# Nanobody variants against a Kribbella substrate-binding family protein

Target, a substrate-binding family protein from Kribbella: MLGYFVETFLMTPTEQDRVRNLLLGFADRAGSQMTAIYMEALDSQPAAIEALIEAARRGDVSAVAITAADSIAAPYRRELDDAGVRLLIARDSP

Starting nanobody, numbered sequentially along the chain: EVQLVESGGGVVQPGGSLRLSCAASGFTLGDYPMYWYRQAAGIERELIASIMRDGSTFYVKSVKGRFTISRDNSENTMYLQMNSLRAEDTGLYYCAKYPRYNSTIIDFRNPDSFYWGQGTLVTVSS

Structure prediction before any mutation:
């Protein structure tokens, strides 16, 4: 399983850590191993999403865990769907 | 420069306990996410636990409740307390530091994504 989230304005390093822990915990509860986590930085071109799609096309990845339904723009969602990769919304443990 | 030195491995019986240490030099351990990995024979390294900059922790299901990660910033050292050890816990245990410059992507399977120690061997046998 891969993880993906977008850096938001004023997001602190501690908040980034919490998102990564959420994604790690989600994959573990789903019985899957988190192999990589991608963060789209505020001031960059969308390089992290492109790297994620390349990894998904090459790897044994069946799913990408995201923090919100709109984390990934529609063209990229289509590329993942074409590759047979599911998008899963990560939740905190109940 | 950056160095990580694991210690505390050894031979124990099932149900036993060990405390591993990861002594860090060349950086302040508490300023970085830190990780424990293990490698059984013939298998790639697997992530088993992490401690984040704020002290929050993560454990994989197979060790949760038995292993506790901690750190002592005054000694610049991270620890792994391993209780109720099982035969399947046998392997080389590594601590790992994520390079600050690669914070946008963390690749848990790529050994080039981390600084590693030499590993410490844990053997659980009856």
């Amino acid at each position: 399983m891969l993880g993906y989230f977008v850096e938001t304005f004023l997001m602190t390093p501690t908040e980034q850590d919490r998102v990564r822990n959420l994604l790690l915990g989600f994959a573990d509860r789903a019985g899957s191993q988190m192999t990589a986590i991608y963060m789209e930085a505020l001031d960059s071109q969308p390089a992290a999403i492109e790297a994620l799609i390349e990894a998904a096309r090459r790897g044994d990845v069946s799913a990408v865990a995201i923090t919100a339904a709109d984390s990934i723009a529609a063209p990229y969602r289509r590329e993942l769907d074409d590759a047979g990769v599911r998008l899963l919304i990560a939740r905190d443990s109940p | 420069e950056v160095q990580l030195v694991e210690s505390g491995g050894g031979v124990v019986q099932p149900g036993g306990s060990l405390r591993l240490s990861c002594a860090a030099s060349g950086f302040t351990l508490g300023d970085y996410p830190m990780y424990w990995y293990r490698q059984a024979a013939g298998i790639e390294r697997e992530l088993i636990a992490s401690i984040m900059r704020d002290g929050s922790t993560f454990y994989v299901k197979s060790v949760k409740g038995r292993f506790t990660i901690s750190r002592d910033n005054s000694e610049n050292t991270m620890y792994l307390q391993m209780n109720s050890l099982r035969a399947e816990d046998t392997g080389l245990y590594y601590c790992a530091k994520y390079p600050r410059y690669n914070s946008t992507i963390i690749d848990f399977r790529n050994p080039d994504s981390f600084y590693w120690g030499q590993g410490t061997l844990v053997t659980v046998s009856s």

All structures and outcomes here are computed predictions, and none has been confirmed by experiment.

## The target's helical face and nearby strand

Problem 1. Binder S56, in CDR2, hydrogen-bonds to target N21, while I105, in CDR3, rests against target Y38. What does S56R/I105V do?

Solution. The modelled interaction gets weaker, so the starting design remains the parent sequence. The variant cannot be placed reliably on the target, leaving no contacts to show which mutation is responsible.

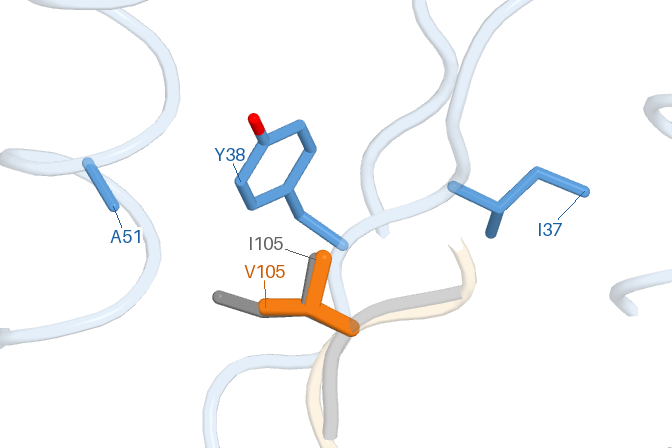
I105V near target I37, Y38 and A51, with the old side chain gray, the new one orange and target residues blue. These views use one predicted model apiece and draw its polar contacts as dashes; the text counts only contacts that most of the models share.

Problem 2. Binder M52 lies against D17 and N21 on the target's helical face. How does M52F fare?

Solution. Predicted affinity increases sharply, and M52F enters the parent sequence. F52 touches the same residues, while binder T57 gains a backbone hydrogen bond to target N21 and binder Y101 reaches target P13. The rigid ring may seat the loop better than flexible methionine.

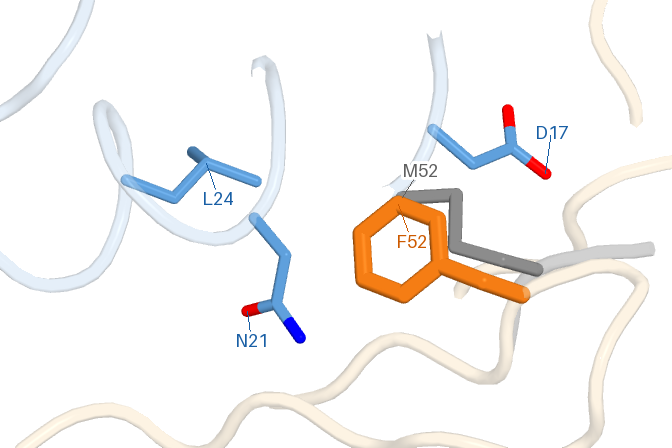
M52F beside target D17, N21 and L24.

Problem 3. Binder R53 touches target P13 and forms a salt bridge and backbone hydrogen bond with D17, close to the target's positively charged R20. What follows from R53K?

Solution. The variant underperforms badly in silico. K53 only grazes target D17, and the binder loses the links from T57, Y101 and S103 to target N21, P13 and R20, respectively. Charge alone seems insufficient without arginine's broad, hydrogen-bonding guanidinium group.

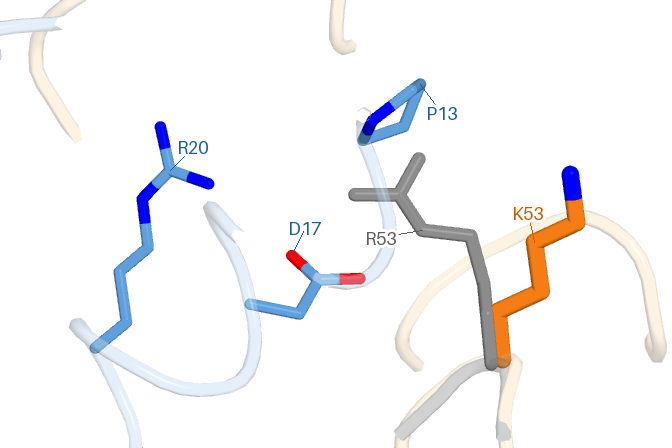
R53K beside target P13, D17 and R20.

Problem 4. R53M puts an uncharged side chain where arginine meets target P13 and D17, near R20. What happens?

Solution. Predicted affinity decreases steeply. M53 settles against target P13 and T14, and binder P33 meets target D17, but the salt bridge and binder T57's hydrogen bond disappear. Pairing with D17 probably outweighs any repulsion from R20.

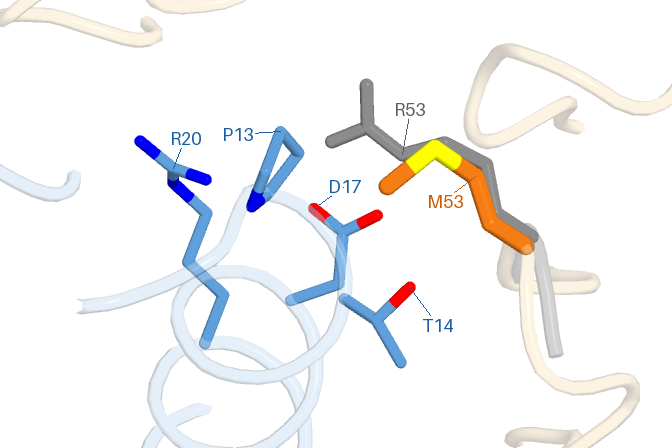
R53M with target P13, T14, D17 and R20.

## Along CDR3

Problem 5. Binder P99 and R100 make no lasting contact with the target. What is the effect of P99K/R100T?

Solution. The modelled interaction gets stronger, and both mutations are kept. Neither new residue engages the target steadily, and binder Y101 slips off target P13, so the contacts do not explain the gain.

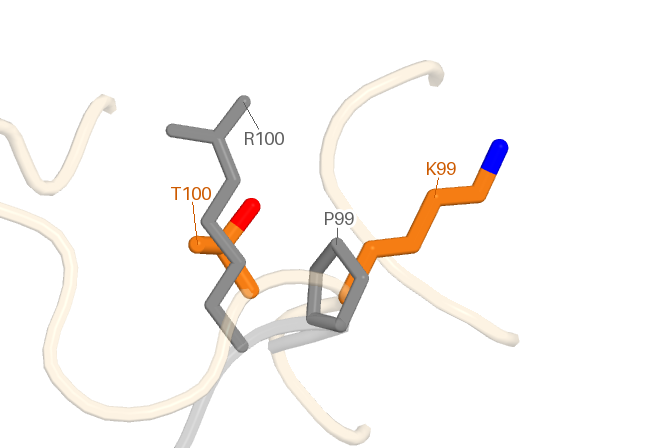
P99K/R100T, with no target residue near enough to draw.

Problem 6. Binder Y98 has no consistent target partner, while S103 makes a backbone hydrogen bond to target R20. How does Y98V/S103P compare?

Solution. It outperforms the parent sequence in silico and replaces it. V98 also lacks a partner, P103 keeps the bond, and binder R53 now packs against target D17 too. Proline may stiffen the loop favorably, though either mutation could be responsible.

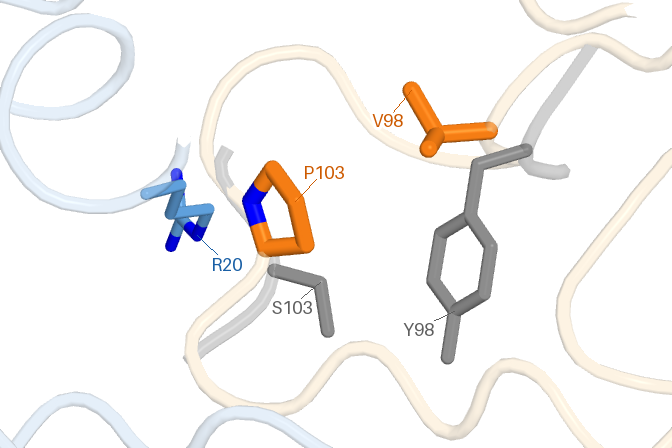
Y98V/S103P, shown with target R20.

Problem 7. Binder F58 covers target L24, G25 and D28. Binder F108 contacts target L24, M34, T35 and I37, and pairs its backbone with T35. What does F58P/F108I do?

Solution. Predicted affinity decreases greatly, and no reliable bound arrangement emerges. Removing both rings around target L24 plausibly costs hydrophobic packing, and proline may distort CDR2, but these effects cannot be separated.

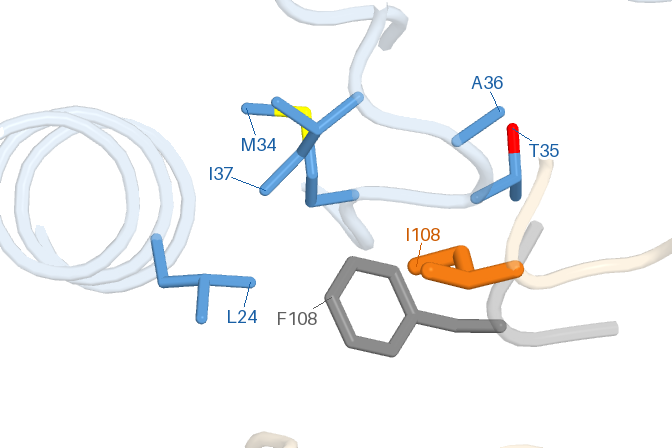
F108I among target L24, M34, T35, A36 and I37.

## CDR2 against the helical face

Problem 8. Binder R53 engages target P13 and D17, while S56 now only brushes target N21. What comes of R53N/S56E?

Solution. The modelled interaction gets much weaker. N53 hydrogen-bonds to target T14 and E56 to target N21, while binder P33 touches target D17 and binder T57 loses its bond. The new contacts apparently cannot replace the salt bridge, although E56 may carry its own cost.

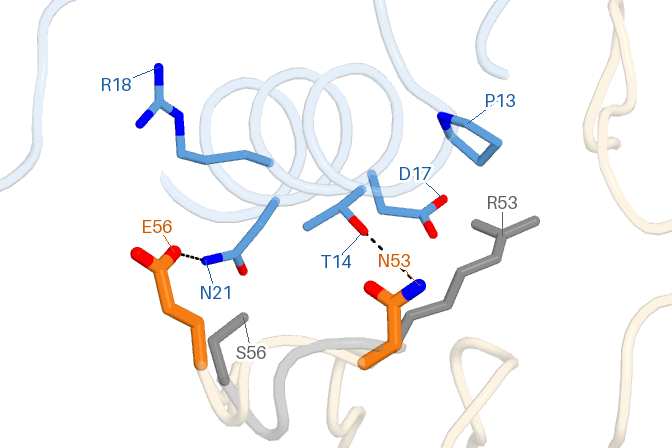
R53N/S56E with target P13, T14, D17, R18 and N21.

Problem 9. Binder T57 has a backbone hydrogen bond to target N21, and F58 lies across target L24, G25 and D28. How does T57S/F58K fare?

Solution. It underperforms in silico by a wide margin. K58 bonds to target N21 and touches G25 but leaves L24 and D28, and S57 hardly reaches N21. New contacts from binder F52 to target R20 and binder S56 to N21 do not compensate. Lost aromatic packing is a likely cause, though T57S may contribute.

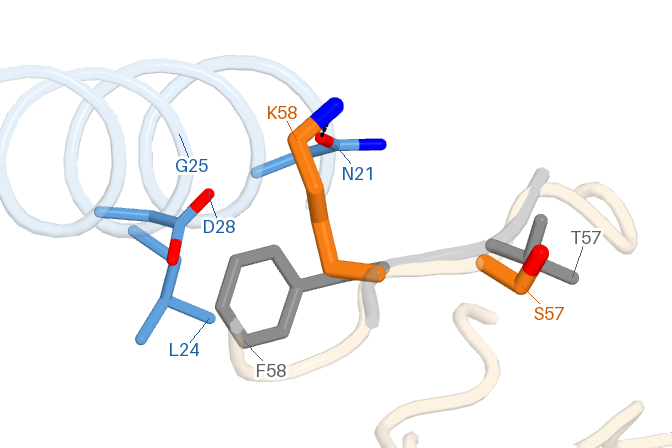
T57S/F58K beside target N21, L24, G25 and D28.

Problem 10. T57V swaps a hydroxyl for a methyl in the residue with a backbone bond to target N21. What is the result?

Solution. Predicted affinity is essentially unchanged, and the parent sequence keeps T57. V57 makes the same backbone bond, suggesting that the hydroxyl is dispensable.

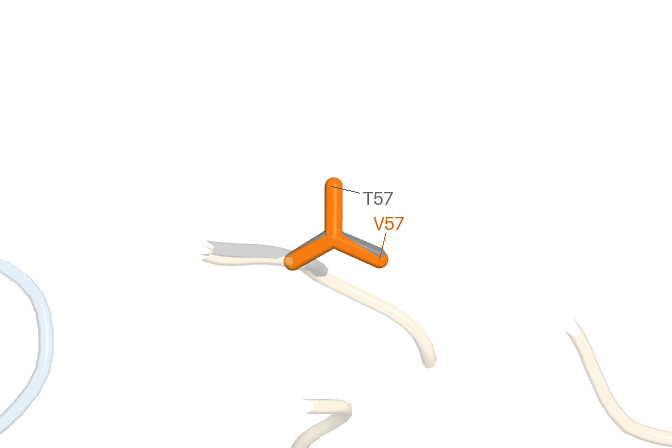
T57V, with no target residue close enough to show.

Problem 11. R53S places a small polar side chain where arginine meets target P13 and D17. How does the design respond?

Solution. A large decrease in predicted affinity follows. S53 hydrogen-bonds to target T14 instead, and binder T57 loses its bond to target N21. Serine presumably lacks both the reach and the charge to hold D17.

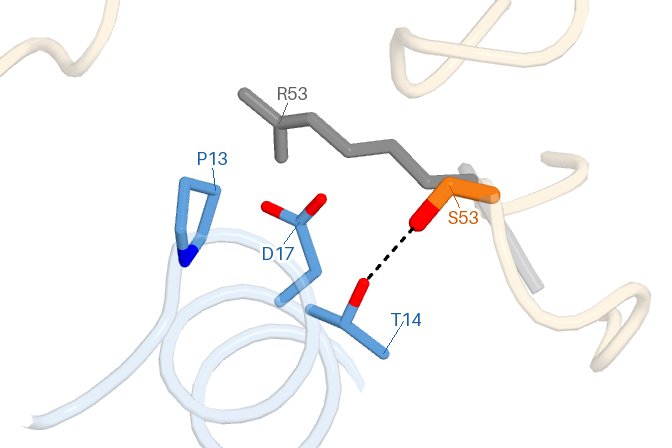
R53S near target P13, T14 and D17.

Problem 12. With the CDR3 mutations in place, binder R53 still pairs with target D17 and touches P13. What does R53K do in this setting?

Solution. Again the modelled interaction gets far weaker. K53 merely skims target T14, and binder T57's hydrogen bond is gone. The preference for arginine holds in both backgrounds, probably because of its geometry against D17.

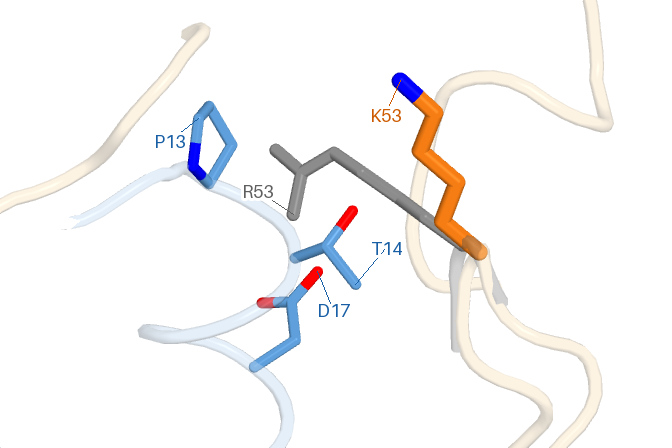
R53K near target P13, T14 and D17.

Problem 13. Binder R53 contacts target P13 and D17, and binder F58 contacts target L24, G25 and D28. What happens with R53Y/F58Y?

Solution. This pair underperforms heavily in silico. Y53 rests on target T14, Y58 trades target D28 for N21, and binder T57 loses its bond. Given the other trials at position 53, losing arginine could account for the result, so F58Y cannot be judged separately.

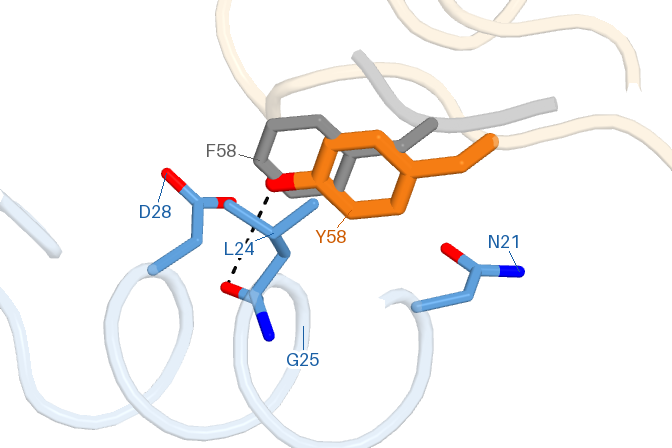
F58Y beside target N21, L24, G25 and D28.

Problem 14. Binder D54 touches target T14 and forms a salt bridge with target R18, while binder T57 bonds to target N21. What does D54N/T57S change?

Solution. Predicted affinity decreases. Neutral N54 stays against T14 without the salt bridge, and S57 again scarcely meets N21. Either loss may matter. Since valine preserves the bond at position 57, a branched side chain may help position that backbone.

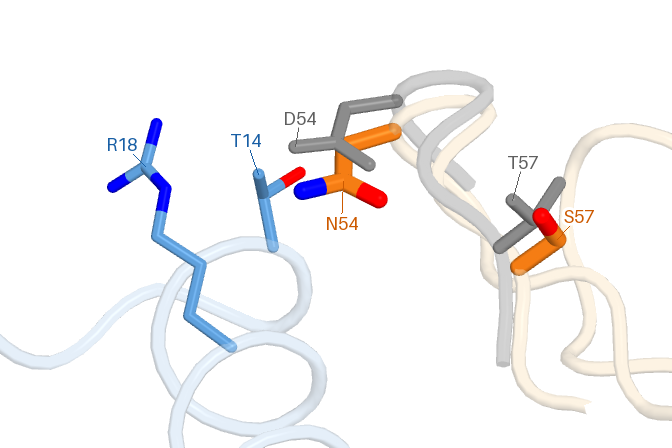
D54N/T57S with target T14 and R18.

## Contacts around target P13, N21 and L24

Problem 15. Binder S56 lightly touches target N21, and in the current parent sequence Y101 is back against target P13. How does S56H/Y101F fare?

Solution. The modelled interaction gets weaker. Both new residues keep their predecessors' contacts, but binder T57 loses its bond to N21. The bulkier histidine may disturb its neighbor, though the trial does not isolate it.

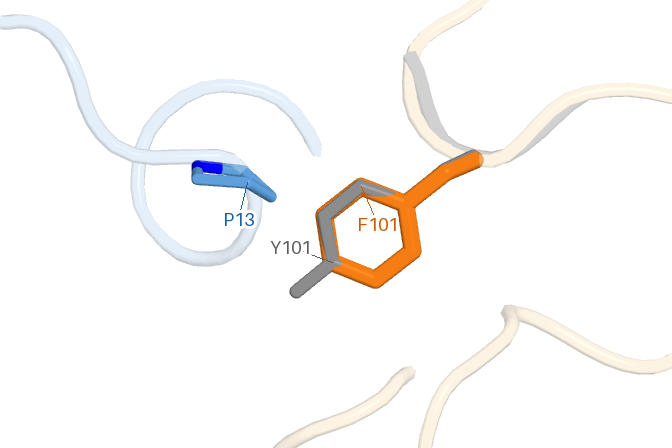
Y101F beside target P13.

Problem 16. Binder T57 bonds to target N21, and binder Y101 leans on target P13. What is the effect of T57V/Y101S?

Solution. The variant performs about equally in silico, and the parent sequence stands. V57 retains the backbone bond, while S101 makes no steady contact, so the ring's contact with P13 appears to add little.

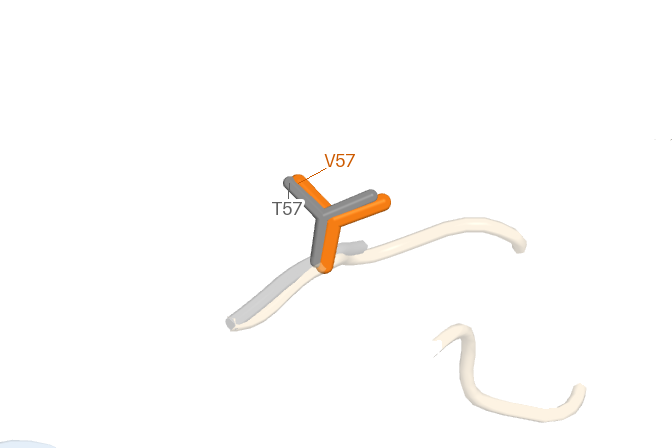
T57V, with no target residue within drawing distance.

Problem 17. Binder F108 sits among target L24, M34, T35 and I37, with its backbone bonded to T35. What does F108M do?

Solution. Predicted affinity decreases, and F108 stays. M108 keeps the bond and packing with T35 but loses L24, M34 and I37. A slender, flexible chain probably fills this hydrophobic patch less well than a ring.

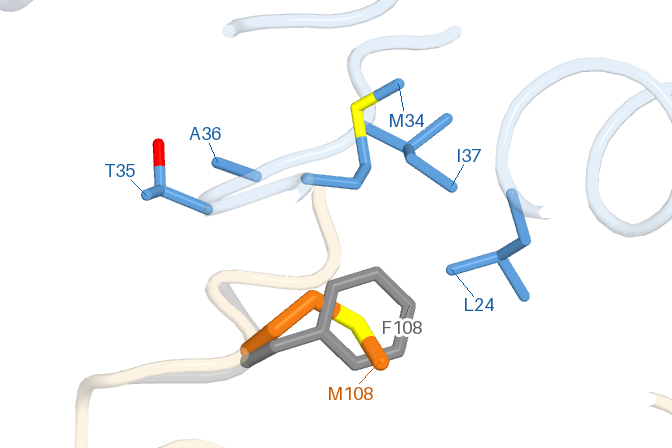
F108M among target L24, M34, T35, A36 and I37.

## The whole interface

The best design carries M52F/Y98V/P99K/R100T/S103P. It far outperforms the starting nanobody in silico, and its interface is predicted with confidence.

Final sequence: EVQLVESGGGVVQPGGSLRLSCAASGFTLGDYPMYWYRQAAGIERELIASIFRDGSTFYVKSVKGRFTISRDNSENTMYLQMNSLRAEDTGLYYCAKVKTYNPTIIDFRNPDSFYWGQGTLVTVSS

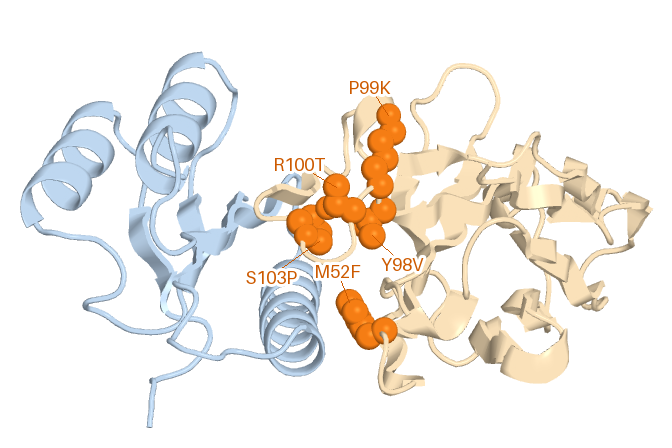
The final complex, with the target pale blue, the binder pale orange and side chains that differ from the start as orange spheres.

On the target's helical face, the predictions favor aromatic packing alongside complementary charges. Binder F52 lies on target D17 and N21, and binder R53 pairs with D17. Combined mutations give less direct support for an acidic residue at 54 facing target R18, and for phenylalanine at 58 over target L24, G25 and D28. Threonine or valine at 57 supports the backbone bond to target N21.

In CDR3, the predicted interface pairs the backbones of binder T104, I106 and F108 with target M39, I37 and T35, respectively, and favors phenylalanine at 108 for the hydrophobic patch. Position 101 appears tolerant, while the mutations at 98, 99, 100 and 103 are supported only as the pairs tried.

Above all, the predictions argue against replacing binder R53, even with lysine. They also disfavor variants that remove the rings at 58 or 108, or that give up the salt bridge to target R18 or the backbone bond to target N21.